# Mutations in a minibinder against UPF0251 protein H6Q73_3281

Target, the Bacillota UPF0251 protein H6Q73_3281 or a domain of it: MGRPHKERRIEQLPTITNFKPAGIPMRNLDEIVLALEEMEAMRLADIEQLDQGAAAEKMSISRPTFHRLINKAHQKVATALWQGKALTIEGGSYRIDHPHKNEMRHFVCRECDNEWEVPHGNGQSGRDMQCPKCKSDEVMRQRL

Starting binder, 64 residues: QDYAYNFPWEVPPGNEGMRKILLTILRKIYRKIIKEGKDEEEYLAVLRRIAKSFGITFEEIVSQ

The two are predicted to dock like this:
Amino acid sequence: MGRPHKERRIEQLPTITNFKPAGIPMRNLDEIVLALEEMEAMRLADIEQLDQGAAAEKMSISRPTFHRLINKAHQKVATALWQGKALTIEGGSYRIDHPHKNEMRHFVCRECDNEWEVPHGNGQSGRDMQCPKCKSDEVMRQRL
Amino acid sequence: QDYAYNFPWEVPPGNEGMRKILLTILRKIYRKIIKEGKDEEEYLAVLRRIAKSFGITFEEIVSQ
């Protein structure tokens, strides 16, 4: 399978990546995740008001693919609005995640048993991580 | 605490793009409510409350 290899062109990254009902902490909300390409589809269709053919061309995808993408994006947002869920925008394989992910990733070193946490979306892949104490590559993610 | 009075949804000021996206989606929801007709008054009340939380008027939603 490799990386997805479907290189969607995204002309603009969103400046704000988290939207939620006011007055409720993020930890108390269910979350709907929008992909960057879903957000880009909405920007092209809803903000720029391009027809789907033109928008699809800008994203280097087919018109049927764009149609599915925009409908899925709209369904996700409608669900979040109606059910009072948070919206979180996340990108693809190599994107540095935004701090809107309040979840901490917990790691353990298999060599020295050191444990540490990093914020989700800090831009560091688990595969590239070394133990901060002994520098071992024998790092394993642990769910709490 | 009543954060909803001062900060309906946490959308930054001046985010015109998000407003356009939301208006498009609220219009879709409105059209679906009208087409299906079931429990119309209740669903429209919910739609109005959502729109108000973003500073979008019901008139904007129906006037497309």
């Amino acid at each position: 399978m490799g990386r997805p290899h479907k290189e969607r062109r995204i002309e603009q990254l969103p400046t704000i990546t988290n939207f939620k009902p006011a007055g409720i902490p993020m930890r108390n909300l269910d979350e709907i995740v929008l992909a960057l390409e879903e957000m880009e589809a909405m920007r092209l269709a809803d903000i720029e008001q391009l027809d789907q053919g033109a928008a699809a061309e800008k994203m280097s995808i087919s018109r049927p693919t764009f149609h599915r993408l925009i409908n899925k994006a709209h369904q996700k947002v409608a669900t979040a609005l109606w059910q009072g869920k948070a919206l979180t925008i996340e990108g693809g394989s190599y994107r540095i995640d935004h701090p809107h992910k309040n979840e901490m990733r917990h790691f353990v070193c298999r060599e020295c048993d050191n444990e540490w946490e990093v914020p989700h979306g800090n831009g560091q892949s688990g595969r590239d991580m070394q133990c901060p104490k002994c520098k071992s590559d024998e790092v394993m993610r642990q769910r709490l | 605490q009543d954060y909803a009075y001062n900060f309906p949804w946490e959308v930054p000021p001046g985010n015109e793009g998000m407003r356009k996206i939301l208006l498009t989606i609220l219009r879709k929801i409105y059209r679906k409510i009208i087409k299906e007709g079931k429990d119309e008054e209740e669903y429209l009340a919910v739609l109005r409350r959502i729109a108000k939380s973003f500073g979008i008027t019901f008139e904007e939603i129906v006037s497309q």

The site centred on the target's helical residues H74, V77, A78, L81 and W82, which met both binder helices. Helix 1 also reached target M42, D46 and I47, while the binder's N-terminal loop ran along target F19 to A22.

All structures and binding effects described here were computed rather than measured. Each candidate was made from, and compared with, the best design so far, called the parent. Residues belong to the binder unless marked as the target's.

## E10W + L22R + I50M

Loop residue E10 formed a salt bridge and a backbone hydrogen bond with target K20. L22 in helix 1 touched target L81, and I50 in helix 2 touched target L81 and W82. With these mutations, the target was predicted to find the binder a far looser partner. No reliable pose emerged. Losing the salt bridge or burying a charge could have been responsible, but neither was tested alone.

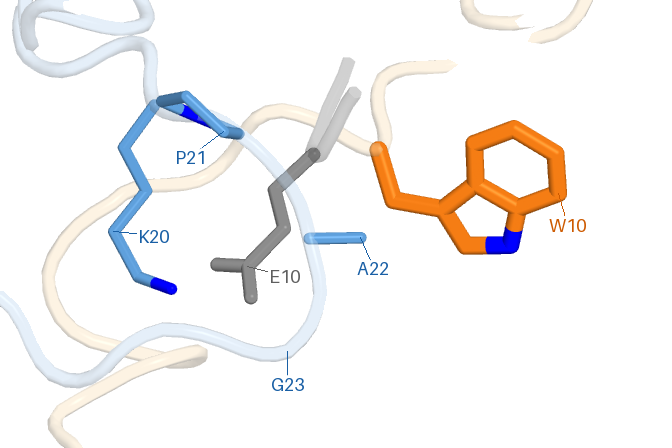
E10W is overlaid on the parent's pose near target K20 to G23, with the old side chain gray, the new one orange and target residues blue. These views use one predicted model apiece and draw its polar contacts as dashes; only those that persist from model to model count as bonds in the text.

## A4D

A4, in the loop, had no lasting contact with the target. For predicted binding, A4D was neutral. The pose shifted, but aspartate found no steady partner either, which probably explains the indifference.

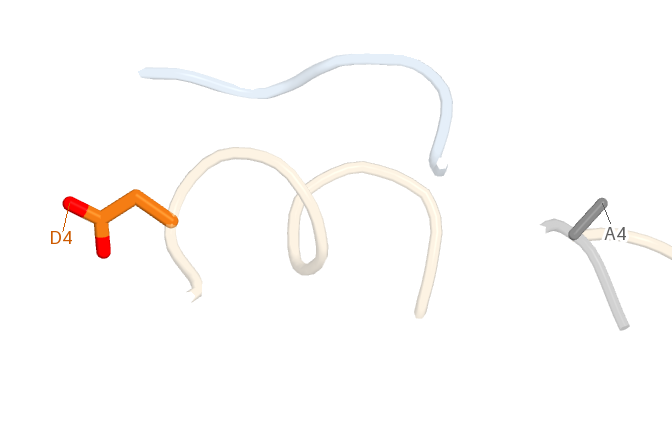
A4D is shown with the parent overlaid on the new pose.

## M18L

M18 in helix 1 rested against target F19. With M18L, computed binding stayed put. Leucine kept that contact, suggesting that either hydrophobic side chain could cover the ring.

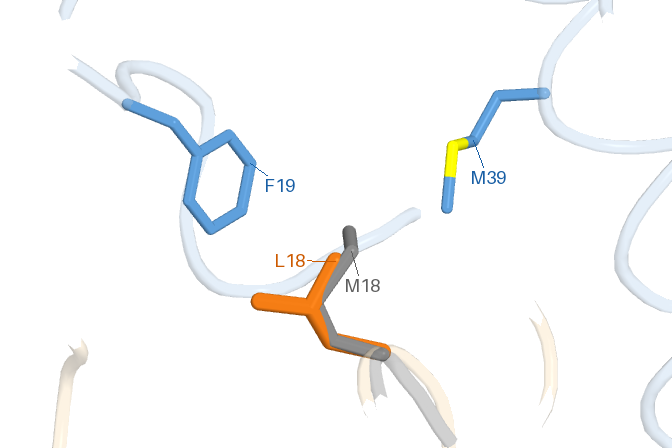
M18L is shown with target F19 and M39.

## F54N

F54 in helix 2 lay against target L81. With F54N built in, the target was expected to find the binder a tighter partner, and this candidate became the parent. Asparagine made no persistent target contact, so the contacts do not explain the gain.

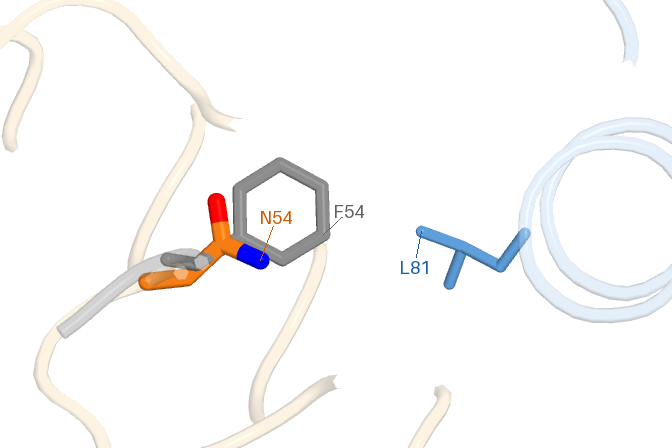
F54N is shown with target L81.

## W9R

Loop residue W9 touched target F19, K20, P21, A80, L81 and L87, and hydrogen-bonded to the backbone of target K85. In terms of modelled binding, W9R was detrimental. Arginine held none of these contacts, the pose moved, and F7 left target I24. The broad indole had probably anchored the loop on this largely nonpolar patch.

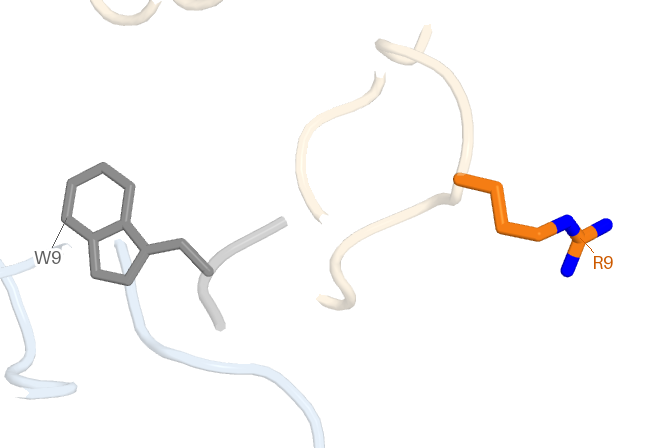
W9R is shown with the parent overlaid on the new pose.

## L47F

L47 in helix 2 leaned on target W82. Predicted binding fell sharply with L47F. The candidate could not be placed with confidence; perhaps the rigid ring crowded the tryptophan or the binder's own core.

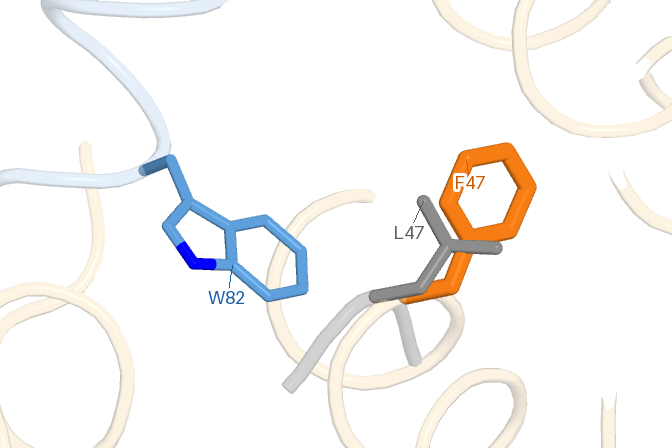
L47F is shown with target W82.

## G17H

G17 in helix 1 only grazed target I47. Given G17H, the target was predicted to find a much looser partner. No dependable pose was found. The close approach that glycine allows may have left no room for an imidazole.

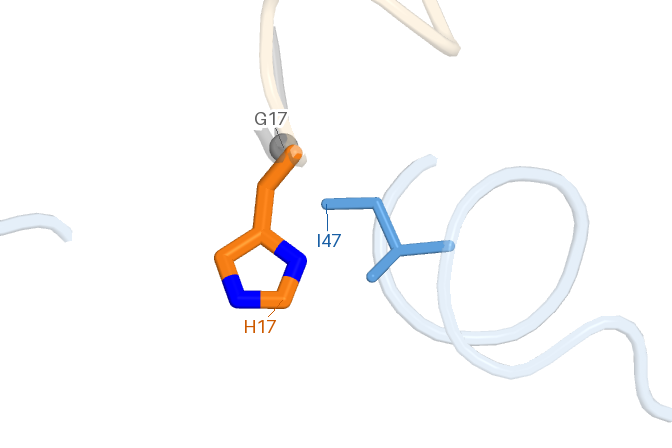
G17H is shown with target I47.

## I21M

I21 in helix 1 sat among target M42, D46 and I47. As far as computed binding went, I21M was highly detrimental. The pose became uncertain. Although also hydrophobic, the longer, more flexible methionine probably could not reproduce the fit of branched isoleucine.

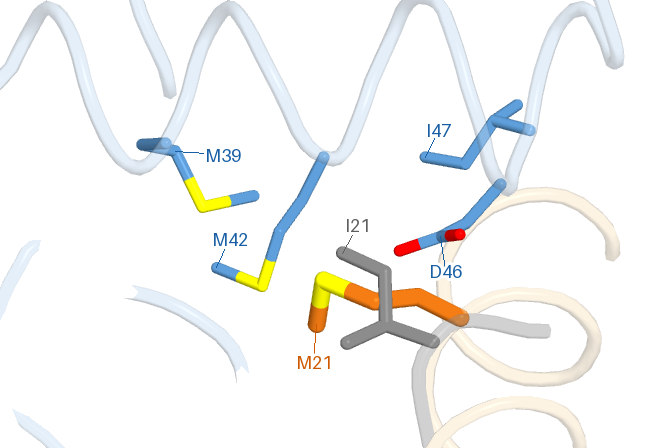
I21M is shown with target M39, M42, D46 and I47.

## A4Y + M18L + L22Y

In this parent, A4 brushed target L81 to G84, M18 touched target F19, and L22 met target L81. With these mutations, modelled binding dropped steeply, leaving no trustworthy pose. M18L had been neutral in the earlier parent, so suspicion falls on the bulky tyrosines, though neither was isolated.

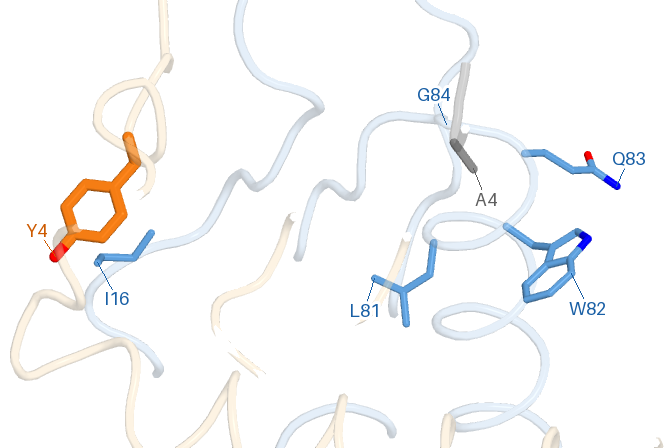
A4Y is overlaid on the parent's pose near target I16 and L81 to G84.

## I29V

I29 in helix 1 spanned target A78 and W82. I29V was expected to give the target a looser partner. Valine still touched target W82 but lost target A78, suggesting that the shorter side chain lacked the necessary reach.

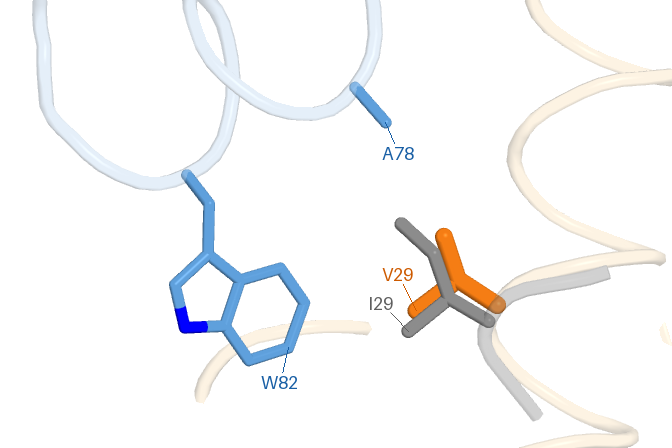
I29V is shown with target A78 and W82.

## K28H

K28 in helix 1 hydrogen-bonded to target H74. For predicted binding, K28H was severely detrimental. The binder had no convincing placement. Histidine can form hydrogen bonds, but was probably too short and stiff to replace this one.

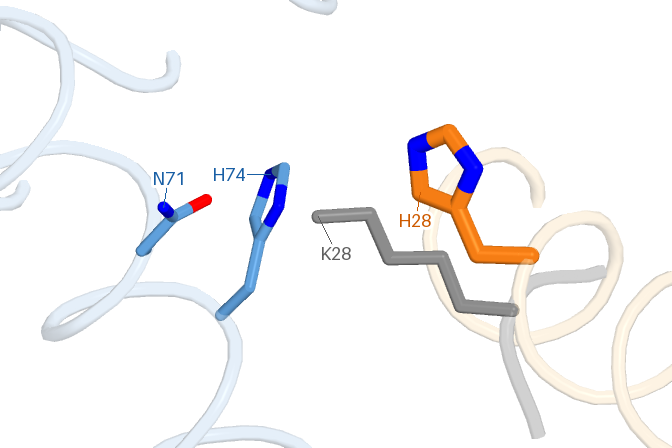
K28H is shown with target N71 and H74.

## L26R

L26 in helix 1 made only glancing contact with target L81. Computed binding went down greatly with L26R, and the pose was unresolved. So light a contact hardly explains the loss; the charge may instead have disturbed packing between the binder's helices.

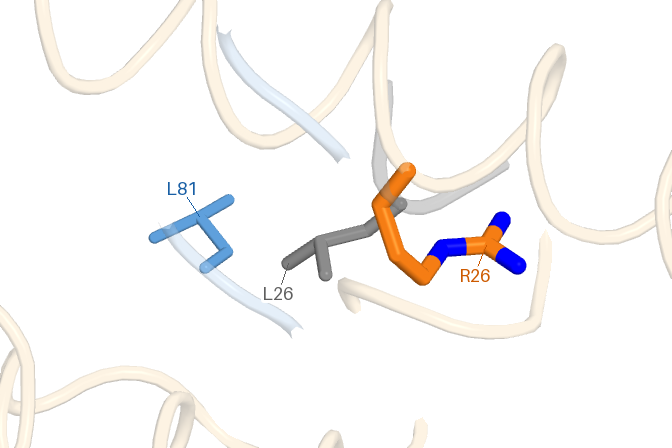
L26R is shown with target L81.

## V46L

V46 in helix 2 touched target W82. With V46L, the target was predicted to find the binder a looser partner. No pose was secure enough to interpret. Leucine branches farther from the backbone than valine, and that shape may have fitted poorly beside the indole.

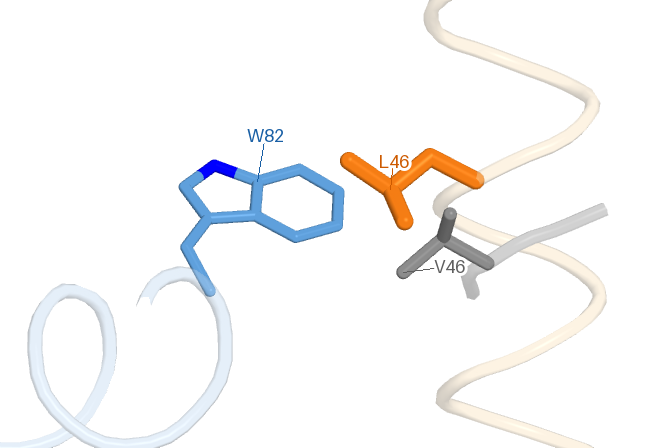
V46L is shown with target W82.

## P12L + L22V + I25V

Loop residue P12 touched target I16. In helix 1, L22 met target L81, and I25 sat against target H74, V77 and A78. For modelled binding, the combination was strongly beneficial, and it became the parent.

L12 only skimmed target I16, while both valines kept their predecessors' contacts. Smaller side chains may have let helix 1 seat more comfortably, consistent with the losses in candidates carrying arginine or tyrosine at position 22. No single mutation can be credited, however.

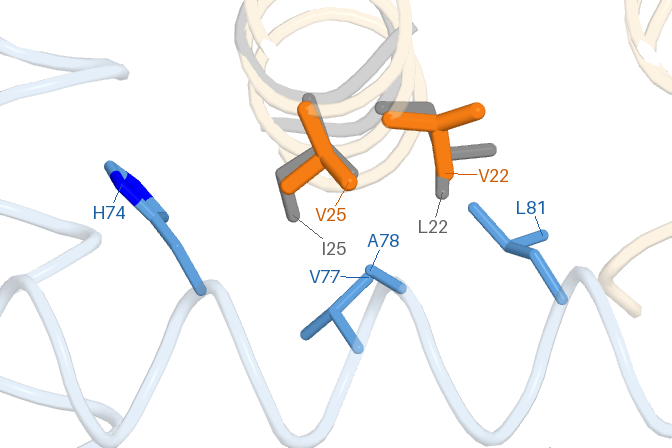
I25V and L22V are shown with target H74, V77, A78 and L81.

## F7Q

F7 in the loop now lay against target P21, A80 and L81. Predicted binding held roughly steady with F7Q, and the parent was kept. Glutamine touched only target P21, so the ring's other contacts apparently contributed little.

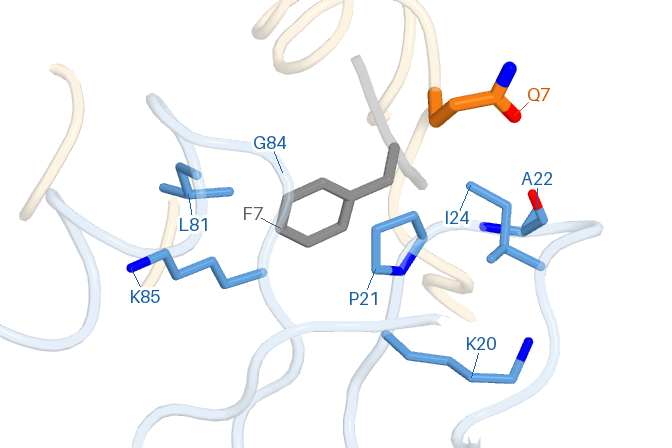
F7Q is shown with target residues including P21, I24 and L81.

## I29E

I29 still bridged target A78 and W82. With I29E, the target was expected to find an essentially unchanged partner, and the mutation was not carried forward. Glutamate kept both contacts, and L26 gained one with target W82. Taken with I29V, this suggests that reach mattered more than hydrophobicity, with glutamate's methylenes supplying the packing.

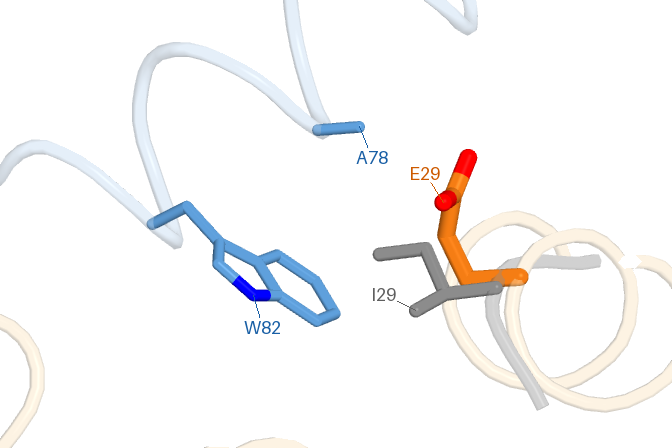
I29E is shown with target A78 and W82.

## V25L

V25 nestled against target H74, V77 and A78. As for computed binding, V25L was very detrimental. Both L25 and I29 lost target A78, and K28 lost its packing against target H74 and a hydrogen bond to target N71, although A4 gained target G84. Valine and isoleucine both branch at the beta carbon; leucine's different shape probably pushed this part of the helix away.

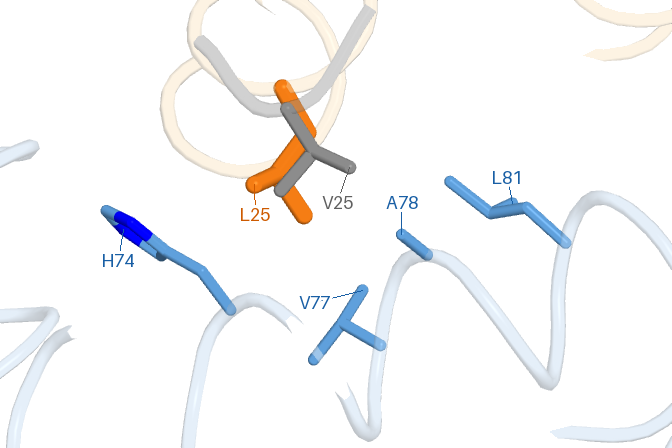
V25L is shown with target H74, V77, A78 and L81.

## V46R

V46 remained in contact with target W82. With V46R, predicted binding went up, and this candidate became the parent. Arginine lay against target W82 and hydrogen-bonded to its backbone. In the shifted pose, V25 gained target L81 and W9 lost target L87. Unlike leucine, arginine has a slender stem and a polar tip, which probably let it preserve packing while adding the bond.

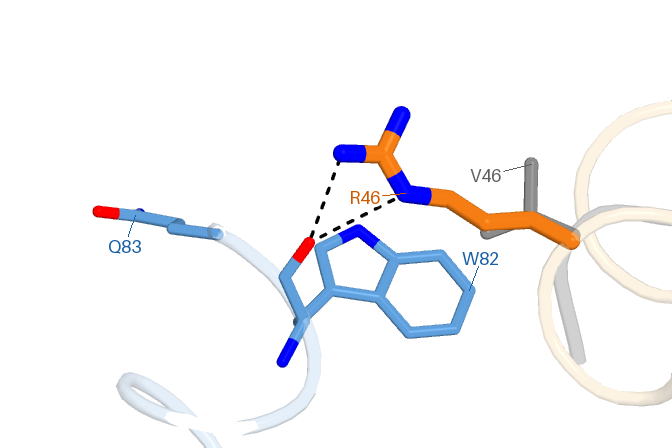
V46R is shown near target W82 and Q83, with the parent overlaid on the new pose.

## F7K

In this parent, F7 rested on target F19. F7K was predicted to leave the target with much the same partner, and was not adopted. The pose shifted: lysine touched target P21, A4 reached target G84, and P8 gained packing and a backbone hydrogen bond with target A22. The loop seemed able to trade one set of contacts for another.

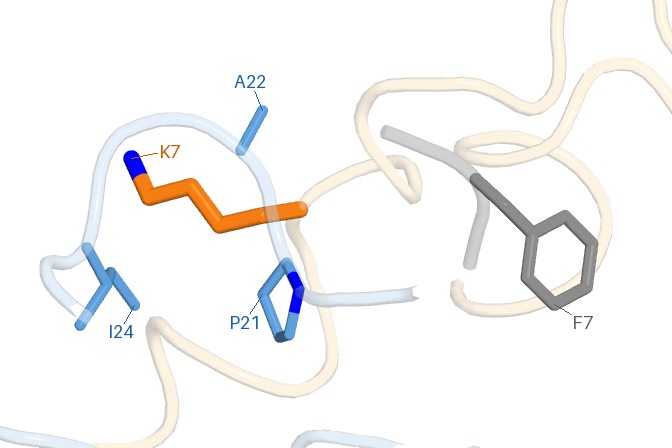
F7K is shown near target P21, A22 and I24, with the parent overlaid on the new pose.

## P12L + L22V + I25V + V46R + F54N

The best design was the V46R candidate, which carried all these mutations. It had a confidently modelled interface and was predicted to bind far better than the start.

Final sequence: QDYAYNFPWEVLPGNEGMRKIVLTVLRKIYRKIIKEGKDEEEYLARLRRIAKSNGITFEEIVSQ

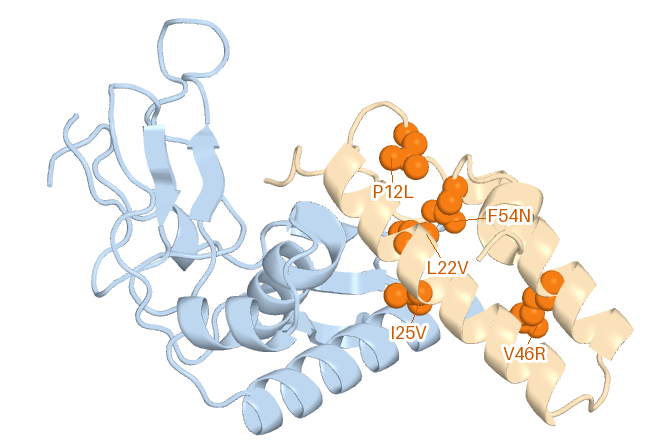
The final complex is shown with the target pale blue, the binder pale orange and the side chains that differ from the start as orange spheres.

## What the target wants

The predictions favored compact hydrophobic side chains on helix 1: isoleucine at 21 against target M42, D46 and I47, and valines at 22 and 25, tested together with L12, against the target helix from H74 to L81. They also favored lysine at 28 for bonding to target H74, and enough length at 29 to span target A78 and W82.

On helix 2, the preferred arrangement surrounded target W82 with Y43, L47, I50 and an arginine at 46 that reached its backbone. Asparagine was preferred to phenylalanine at 54. Elsewhere, methionine or leucine at 18 covered target F19, and loop positions 4 and 7 tolerated polar residues. Tryptophan was favored over arginine at 9, although it was not among the final design's steady contacts.

The predictions argued against added bulk at 17 and 47, arginine at 26, and shorter side chains at 28 and 29. Even conservative swaps, to methionine at 21 or leucine at 25 or 46, weakened modelled binding, so side-chain shape appeared to matter as much as hydrophobicity.